Biochemist: The surface this antibody Fv covers is a mostly helical face of the HTH OST-type domain of zebrafish Tudor domain-containing protein 7A, mixing hydrophobic and charged side chains.

The target sequence is: DVELVKKMLRAVLQSSKHGVAMARLQGDYRALTGEMIPFRKFGHDTLESFLRSIPGVVRLERSITGEVMCFAGV

The starting Fv, numbered sequentially along each chain, is: VH: QVQLQESGPGLVKPSETLSLTCTVSGFSVSDYDWHWVRQAPGKGLEWLGVIIGGETTIYNTPFTSRLTISVDTSKNQFSLKLSSVTAADTAVYYCARTEGTYLQHWGQGTLVTVSS VL: EIVLTQSPDFQSVTPKEKVTITCRASQSVSDYLHWYQQKPDQSPKLLIKHASTLESGIPSRFSGSGSGTDFTLTINSLEAEDAATYYCQQYYNGRLTFGQGTKLEIK

Here is the predicted structure of the unmutated complex.
């Protein structure tokens, strides 16, 4: 259920106000939910593709080191 | 700077409900994830549960039938209620907050004794 | 449930010695393993996050290593103030657990 995944993803991102590296996102999501983000079930080949499809939940920015950072969407 | 302060009765009678409140300053209780952890005298740390984003609760398995964690946003507090207590529930109770997945901020702890 | 088993339970140590404490997880926790110090009558204090990252303000004599199931906390050149109980903690499967603790005392 994509709406449950979005709810838990909001919770992960709100608990880390300084942002979450994309490389860390699956682990942080798993910590709270016990499961990985199931982006393939939602028709995406990569996690990044899924996250870009939900800008109301996740905002992506590239850091000065080149790392993609995830923040709570507006 | 976040600060956490536990409050509540230090003595609770067997079979009654243990009720504690954690007052949060510096941040909104509606943000972040807020935990209760306890430590029986001379024993190790035991995680009780968490309230995530002010609404979703997850309880440690032994406590699912007795534990309620809730928030009061108007007072910027979150609370613990543990029903049907016994002497085994005597412990120091801590409120705490994760940063990501580690407990970076802890209250000072409050001893609750369950005794007749 | 992920069980964390620390070793040893108790150790009496001499100042300036190197101390090693281990934590074994019953299943992989990746690097979602964190270490705490607790002195008598005090709240736990975070020492190491994500297996090996030293928390700000913690002396550099503390270090951590490991991934998956086997983790180590090392105190290089122990000081008297390091007498305390140490806990590992995981949060990787929706439930948070602690190891049983390792108490260090000064000889």

Structural biologist: All structures and binding effects here are computed, not measured. Each round is compared with the running best, initially the starting design.

Biochemist: What happens in round 1, with heavy D31W/T101F and light N93G?

Structural biologist: Heavy Asp31 has no stable contact, heavy Thr101 rests on target Ala31, and light Asn93 grazes target Arg30, Ala31 and Gly34. Predicted affinity is about the same, so nothing is kept. The tryptophan reaches target Gln14, the phenylalanine covers target Asp28, Ala31 and Leu32, and the glycine makes backbone hydrogen bonds. Contacts lost by light Tyr91 and Tyr92 may offset those gains.

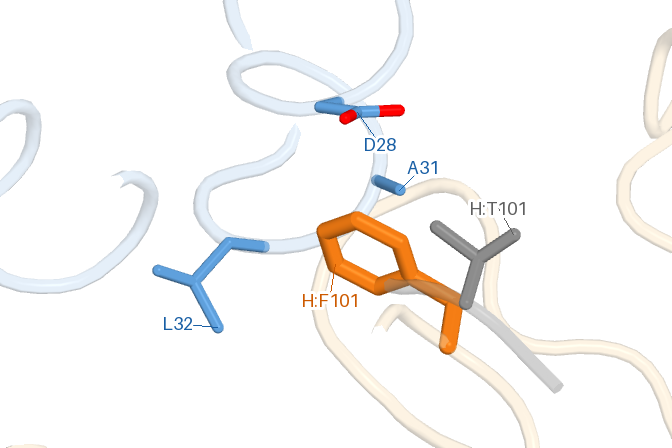
Heavy T101F with target Asp28, Ala31 and Leu32, showing the old side chain in gray, the new in orange and target residues in blue. Here and below, any dashes link polar atoms that lie close in one sampled model; the description keeps to bonds found in a majority of the models.

Biochemist: And round 2, heavy T56Y with light Y92F?

Structural biologist: Heavy Thr56 hydrogen-bonds to target Lys7, while light Tyr92 lies against target Arg30 and bonds to it through its backbone. The score is essentially level, and the starting design stays. Heavy Tyr56 keeps the hydrogen bond and spreads over target Leu4, Lys7 and Met8, without evident benefit. Light Phe92 preserves the tyrosine's contacts, suggesting the hydroxyl is dispensable.

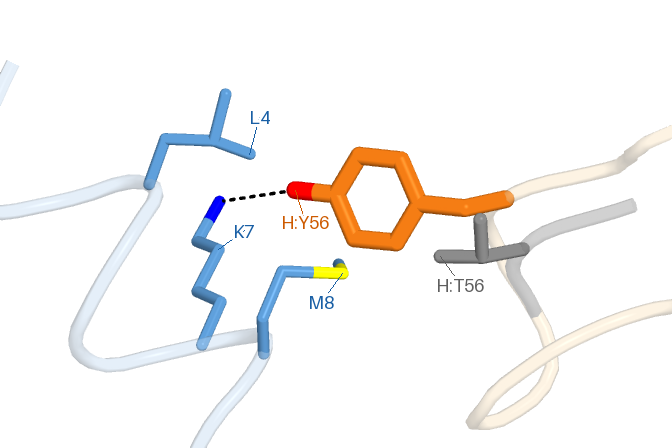
Heavy T56Y with target Leu4, Lys7 and Met8.

Biochemist: What about light Y92F/N93D in round 3?

Structural biologist: Both original residues sit by target Arg30, the asparagine only loosely. Predicted affinity decreases, and the pair is dropped. Their contacts are unchanged, and heavy Glu99 gains a hydrogen bond to the target Lys17 backbone, so the contacts do not explain the loss.

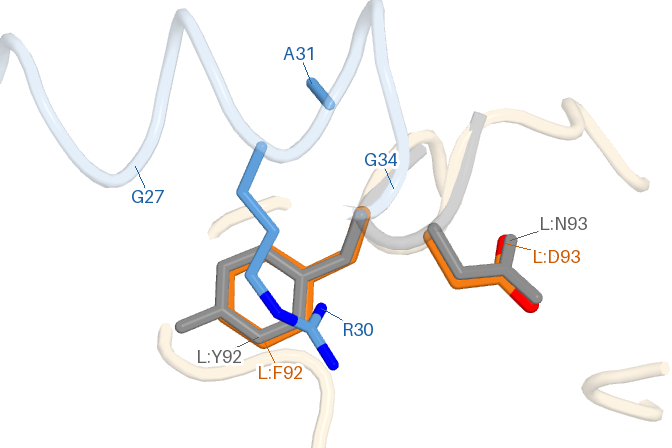
Light Y92F/N93D with target Gly27, Arg30, Ala31 and Gly34.

Biochemist: Round 4 brings light Y92E/G94Y. What follows?

Structural biologist: Light Tyr92 contacts target Arg30, and light Gly94 shares a backbone hydrogen bond with target Ala31. The variant is inferior by the score. The glutamate forms a salt bridge with target Arg30 and the new tyrosine meets target Leu32, but the backbone bond disappears and the binder shifts. A large ring may not fit where glycine sits, though neither mutation is tested alone.

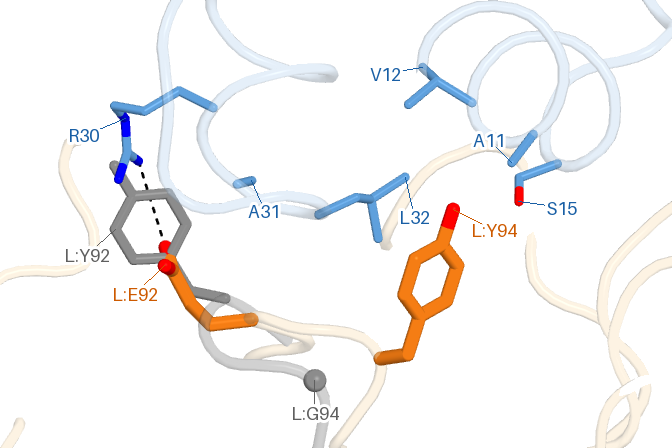
Light Y92E/G94Y with target Arg30, Ala31 and Leu32, the old binder overlaid on the new pose.

Biochemist: How does round 5 go, with heavy T56Y and light S30D/Y92F?

Structural biologist: Heavy Thr56 and light Tyr92 engage target Lys7 and Arg30 respectively, while light Ser30 has no lasting partner. Predicted affinity is lower, so the starting design remains. Light Asp30 forms a salt bridge with target Arg30, but the binder moves, leaving heavy Tyr56 without steady contact and separating heavy Ile52 from target Leu32. That rearrangement may cost more than the bridge provides.

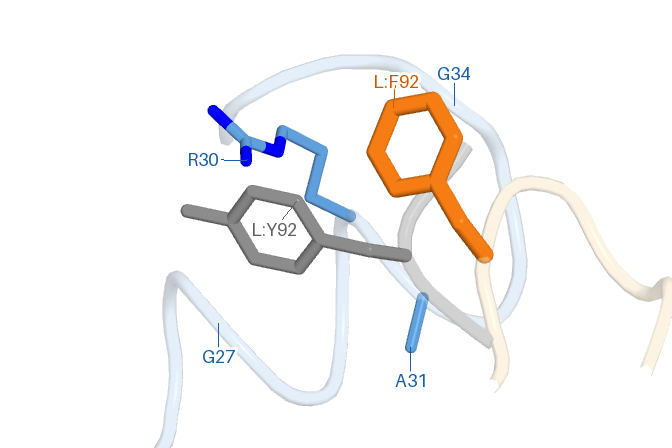
Light Y92F with target Gly27, Arg30, Ala31 and Gly34.

Biochemist: And round 6, heavy G53L/T56Y with light Y92F?

Structural biologist: Heavy Gly53 makes no consistent contact, and the other two again touch target Lys7 and Arg30. Predicted affinity increases greatly, making this the running best. Heavy Leu53 settles against target Lys7 and Ala11, beside heavy Tyr56 on target Leu4, Lys7 and Met8. Only G53L distinguishes this from round 2, so it earns the credit in this background. Leucine probably completes a hydrophobic patch over the alanine and the lysine's hydrocarbon stem.

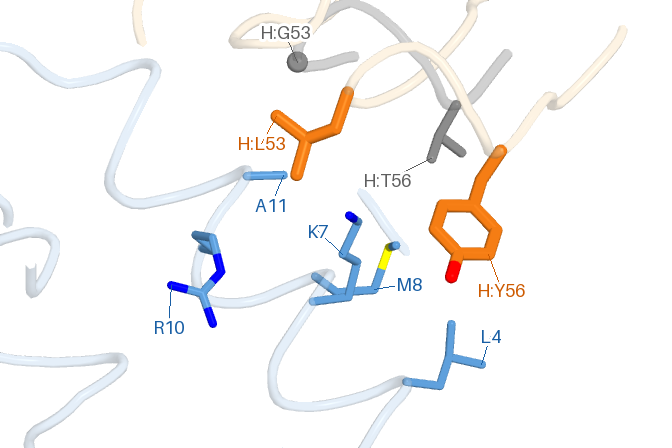
Heavy G53L/T56Y with target Leu4, Lys7, Met8, Arg10 and Ala11.

Biochemist: What do heavy L53F and light F92Y do in round 7?

Structural biologist: The leucine covers target Lys7 and Ala11, and light Phe92 lies on target Arg30. This design is far inferior by the score. Heavy Phe53 meets target Arg10 and Gln14 instead, while heavy Ile52 loses target Met8 and heavy Tyr56 loses target Leu4. Light Tyr92 retains its contacts, so I suspect the ring at heavy 53 fits poorly.

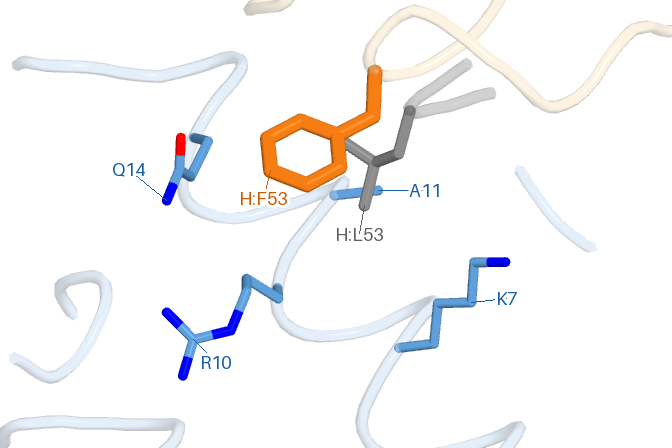
Heavy L53F with target Lys7, Arg10, Ala11 and Gln14.

Biochemist: Round 8 pairs heavy G100S with light F92Y. What is the result?

Structural biologist: Heavy Gly100 bonds backbone to backbone with target Ser15, and light Phe92 contacts target Arg30. Predicted affinity decreases, so neither is kept. Both replacements preserve those contacts, but heavy Glu99 lets go of target Lys17, and light Gly94 loses a backbone bond to target Arg30. The loops may be subtly displaced, by either mutation.

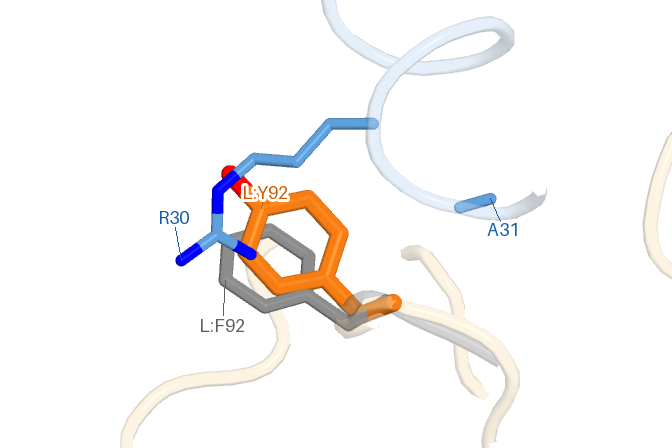
Light F92Y with target Arg30 and Ala31.

Biochemist: And heavy D31H/T98V in round 9?

Structural biologist: Heavy Asp31 only brushes target Gln14, as heavy Thr98 does target Ser15. Predicted affinity is much lower. The replacements are equally peripheral, yet heavy Ile52 loses target Met8, and heavy Tyr56 loses its packing against target Leu4 and Lys7. The effect looks indirect, since the local contacts do not explain it.

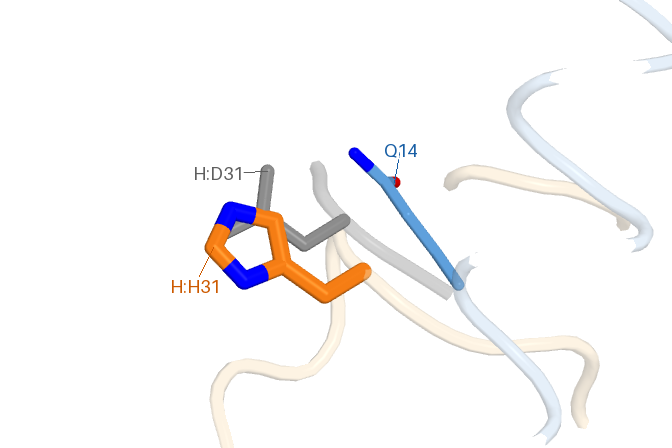
Heavy D31H with target Gln14.

Biochemist: What comes of round 10, heavy D33W with light Y32R?

Structural biologist: Heavy Asp33 skims target Ala11 and Leu32. Light Tyr32 covers target Gly27, Asp28 and Ala31 and hydrogen-bonds to target Arg24 and Asp28. Predicted affinity decreases sharply. The arginine forms a salt bridge with target Asp28 but sits near the like charge of target Arg24. The tryptophan contacts target Ala11, Ser15 and Leu32, while heavy Ile52 loses target Met8 and Leu32. Repulsion, crowding or both could be responsible.

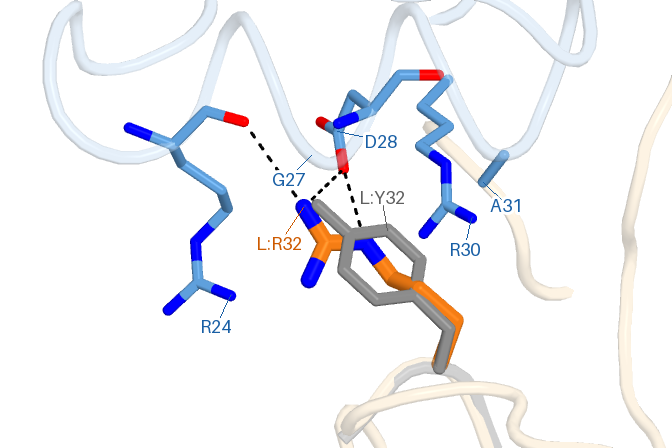
Light Y32R with target Arg24, Gly27, Asp28, Arg30 and Ala31.

Biochemist: How about heavy Y32Q/G100N and light Y91V in round 11?

Structural biologist: The old residues touch target Gln14, Ser15 and Ala31, in that order. Predicted affinity hardly moves, and the round 6 design stays. The glutamine bonds to the target Gln14 backbone, the asparagine adds bonds to target Ser16 and Asp28, and the valine still meets target Ala31. Packing against target Leu4 and Met8 diminishes, perhaps cancelling the polar gains.

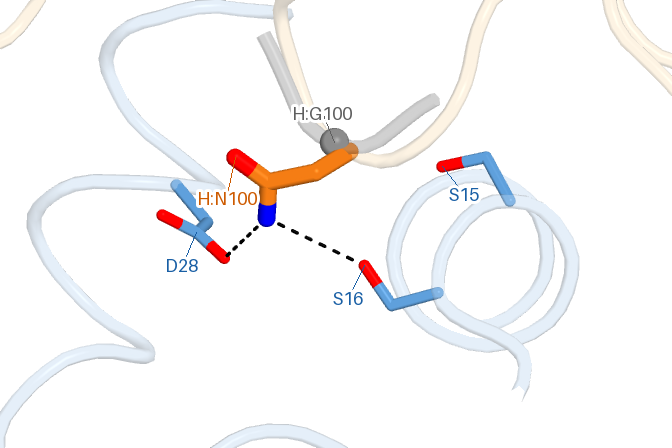
Heavy G100N with target Ser15, Ser16 and Asp28.

Biochemist: Round 12 is light S30D/N93D. How does it fare?

Structural biologist: Light Ser30 has no regular partner, and light Asn93 lightly touches target Arg30, Ala31 and Gly34. The pair is superior by the score and joins the running best. Both aspartates only graze target Arg30, while light Phe92 gains a backbone bond with target Ala31. Attraction to the arginine may help, but each mutation also appears in an inferior design, in rounds 3 and 5, so any benefit seems to depend on context.

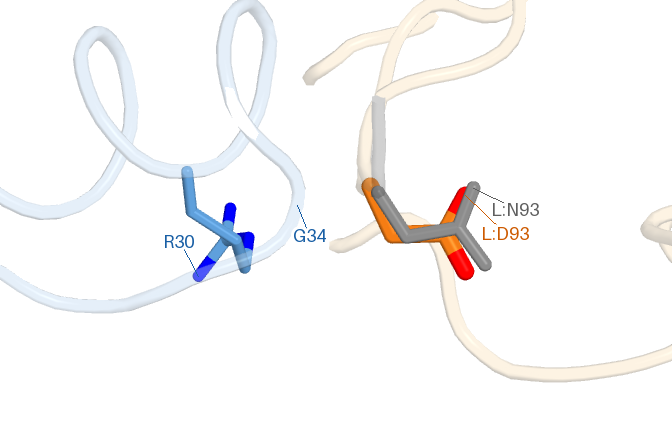
Light N93D with target Arg30 and Gly34.

Biochemist: And round 13, heavy D31S/D33V?

Structural biologist: Heavy Asp31 has marginal contact with target Gln14, and heavy Asp33 with target Ala11, Ser15 and Leu32. Predicted affinity is slightly higher, and both mutations carry forward. The serine remains peripheral, while the valine rests against target Leu32. A small hydrophobic group plausibly suits that leucine better than a carboxylate, although the two mutations are not separated.

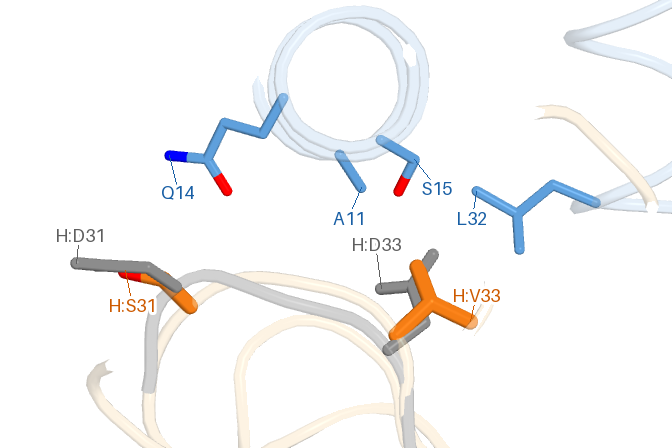
Heavy D31S/D33V with target Ala11, Gln14, Ser15 and Leu32.

Biochemist: What happens with heavy V33Q and light Y91W in round 14?

Structural biologist: Heavy Val33 contacts target Leu32, and light Tyr91 contacts target Ala31. The score is about even, so neither is adopted. The glutamine keeps the leucine contact and bonds to target Ser15 and the Ala11 backbone. The tryptophan covers target Ala31 and Leu32 and bonds to the alanine's backbone. These hydrogen bonds may only repay the cost of removing water from polar groups.

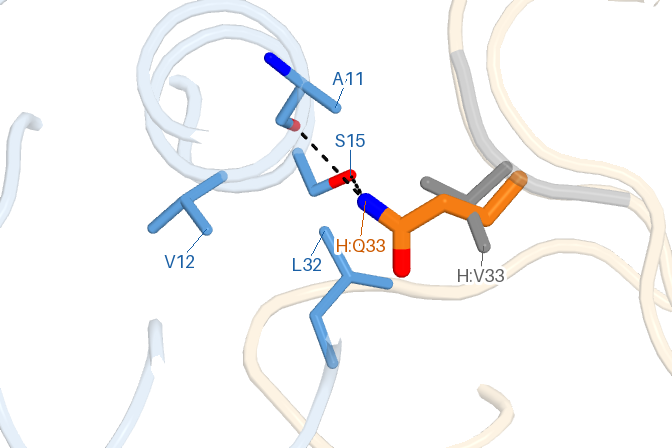
Heavy V33Q with target Ala11, Val12, Ser15 and Leu32.

Biochemist: And light Y91L/F92Y in round 15?

Structural biologist: Light Tyr91 sits on target Ala31, while light Phe92 lies along target Arg30 and makes backbone bonds to both. Predicted affinity is effectively unchanged, and the running best stands. The replacements reproduce those contacts, suggesting that light 91 needs no ring and that light 92 can accept either aromatic residue here.

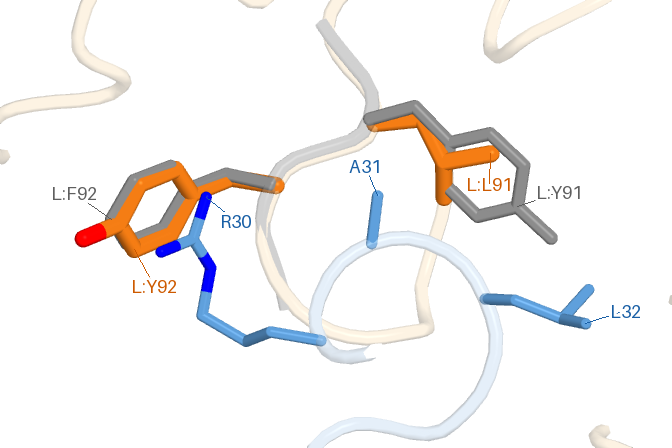
Light Y91L/F92Y with target Arg30, Ala31 and Leu32.

Biochemist: Round 16 combines heavy V33W and light Y32S. What follows?

Structural biologist: The valine touches target Leu32, and the tyrosine spans target Gly27, Asp28 and Ala31, hydrogen-bonding to the aspartate. By the score, the variant is far inferior. The serine makes no dependable contact. The tryptophan reaches target Val12, Ser15 and Leu32, but heavy Ile52 again loses target Met8 and Leu32. As in round 10, added bulk and the missing tyrosine are both plausible causes.

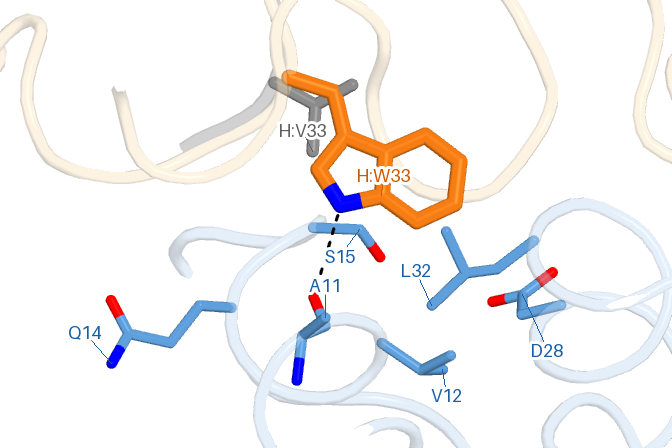
Heavy V33W with target Ala11, Val12, Ser15 and Leu32, the old binder overlaid on the new pose.

Biochemist: What about round 17, heavy S31D with light D93N?

Structural biologist: Heavy Ser31 just brushes target Gln14, and light Asp93 skims target Arg30, Ala31 and Gly34. Predicted affinity stays about level, so these reversions are not kept. Heavy Asp31 forms a salt bridge with target Arg10 and a backbone bond to target Gln14, while light Asn93 stays peripheral. This hints that light Asp30 and heavy Val33 matter more in rounds 12 and 13, though the reversions could offset each other.

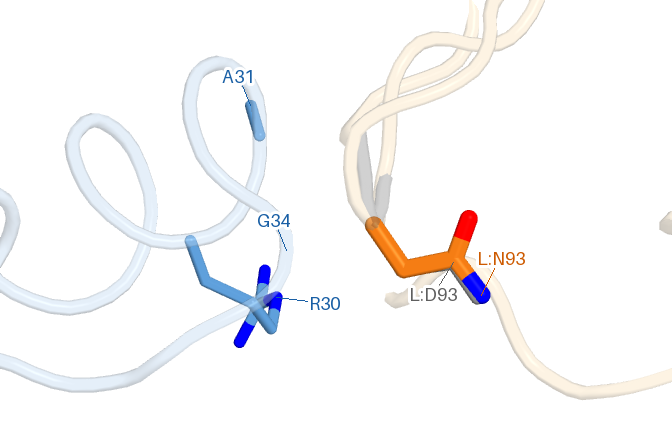
Light D93N with target Arg30, Ala31 and Gly34.

Biochemist: Which design is best overall?

Structural biologist: The round 13 design, carrying heavy D31S/D33V/G53L/T56Y and light S30D/Y92F/N93D. Its predicted affinity is far higher than the starting design's, and its interface is modelled with confidence.

Its sequence is: VH: QVQLQESGPGLVKPSETLSLTCTVSGFSVSSYVWHWVRQAPGKGLEWLGVIILGEYTIYNTPFTSRLTISVDTSKNQFSLKLSSVTAADTAVYYCARTEGTYLQHWGQGTLVTVSS VL: EIVLTQSPDFQSVTPKEKVTITCRASQSVDDYLHWYQQKPDQSPKLLIKHASTLESGIPSRFSGSGSGTDFTLTINSLEAEDAATYYCQQYFDGRLTFGQGTKLEIK

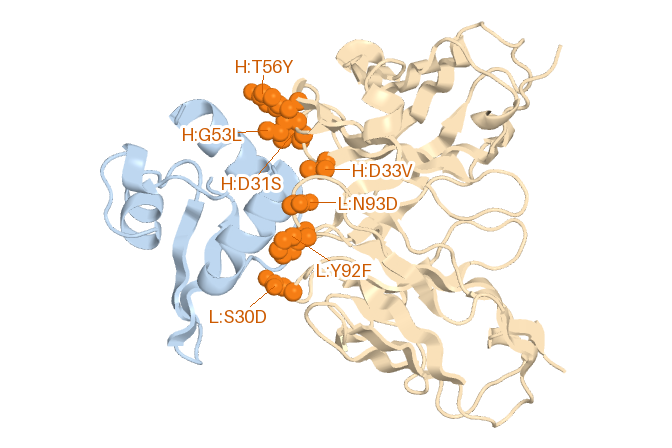
The whole final complex, with the target pale blue, the binder pale orange and side chains that differ from the start as orange spheres.

Biochemist: So what does this target want from a binder?

Structural biologist: The predictions favor hydrophobic cover over target Leu4, Lys7, Met8, Ala11 and Leu32. Leucine at heavy 53 has the clearest support, accompanied by heavy Ile52, heavy Tyr56 and a modest side chain such as valine at heavy 33. Nearby, heavy Tyr32, Glu99 and Gly100 hydrogen-bond to target Gln14, Lys17 and Ser15 respectively.

The favored light chain keeps Tyr32 against target Asp28, with light Asp31 and His50 engaging target Arg24. Around target Arg30 and Ala31, it offers an aromatic residue at light 92, backbone bonds from light Gly94 and, in this background, nearby negative charge. Light 91 appears tolerant of several hydrophobic side chains.

The predictions disfavor designs with phenylalanine at heavy 53, tryptophan at heavy 33, heavy D31H/T98V, or replacements for light Tyr32 or Gly94, though each warning comes from combined mutations. Extra hydrogen bonds and salt bridges bring no predicted gain here when existing hydrophobic packing is lost along the way.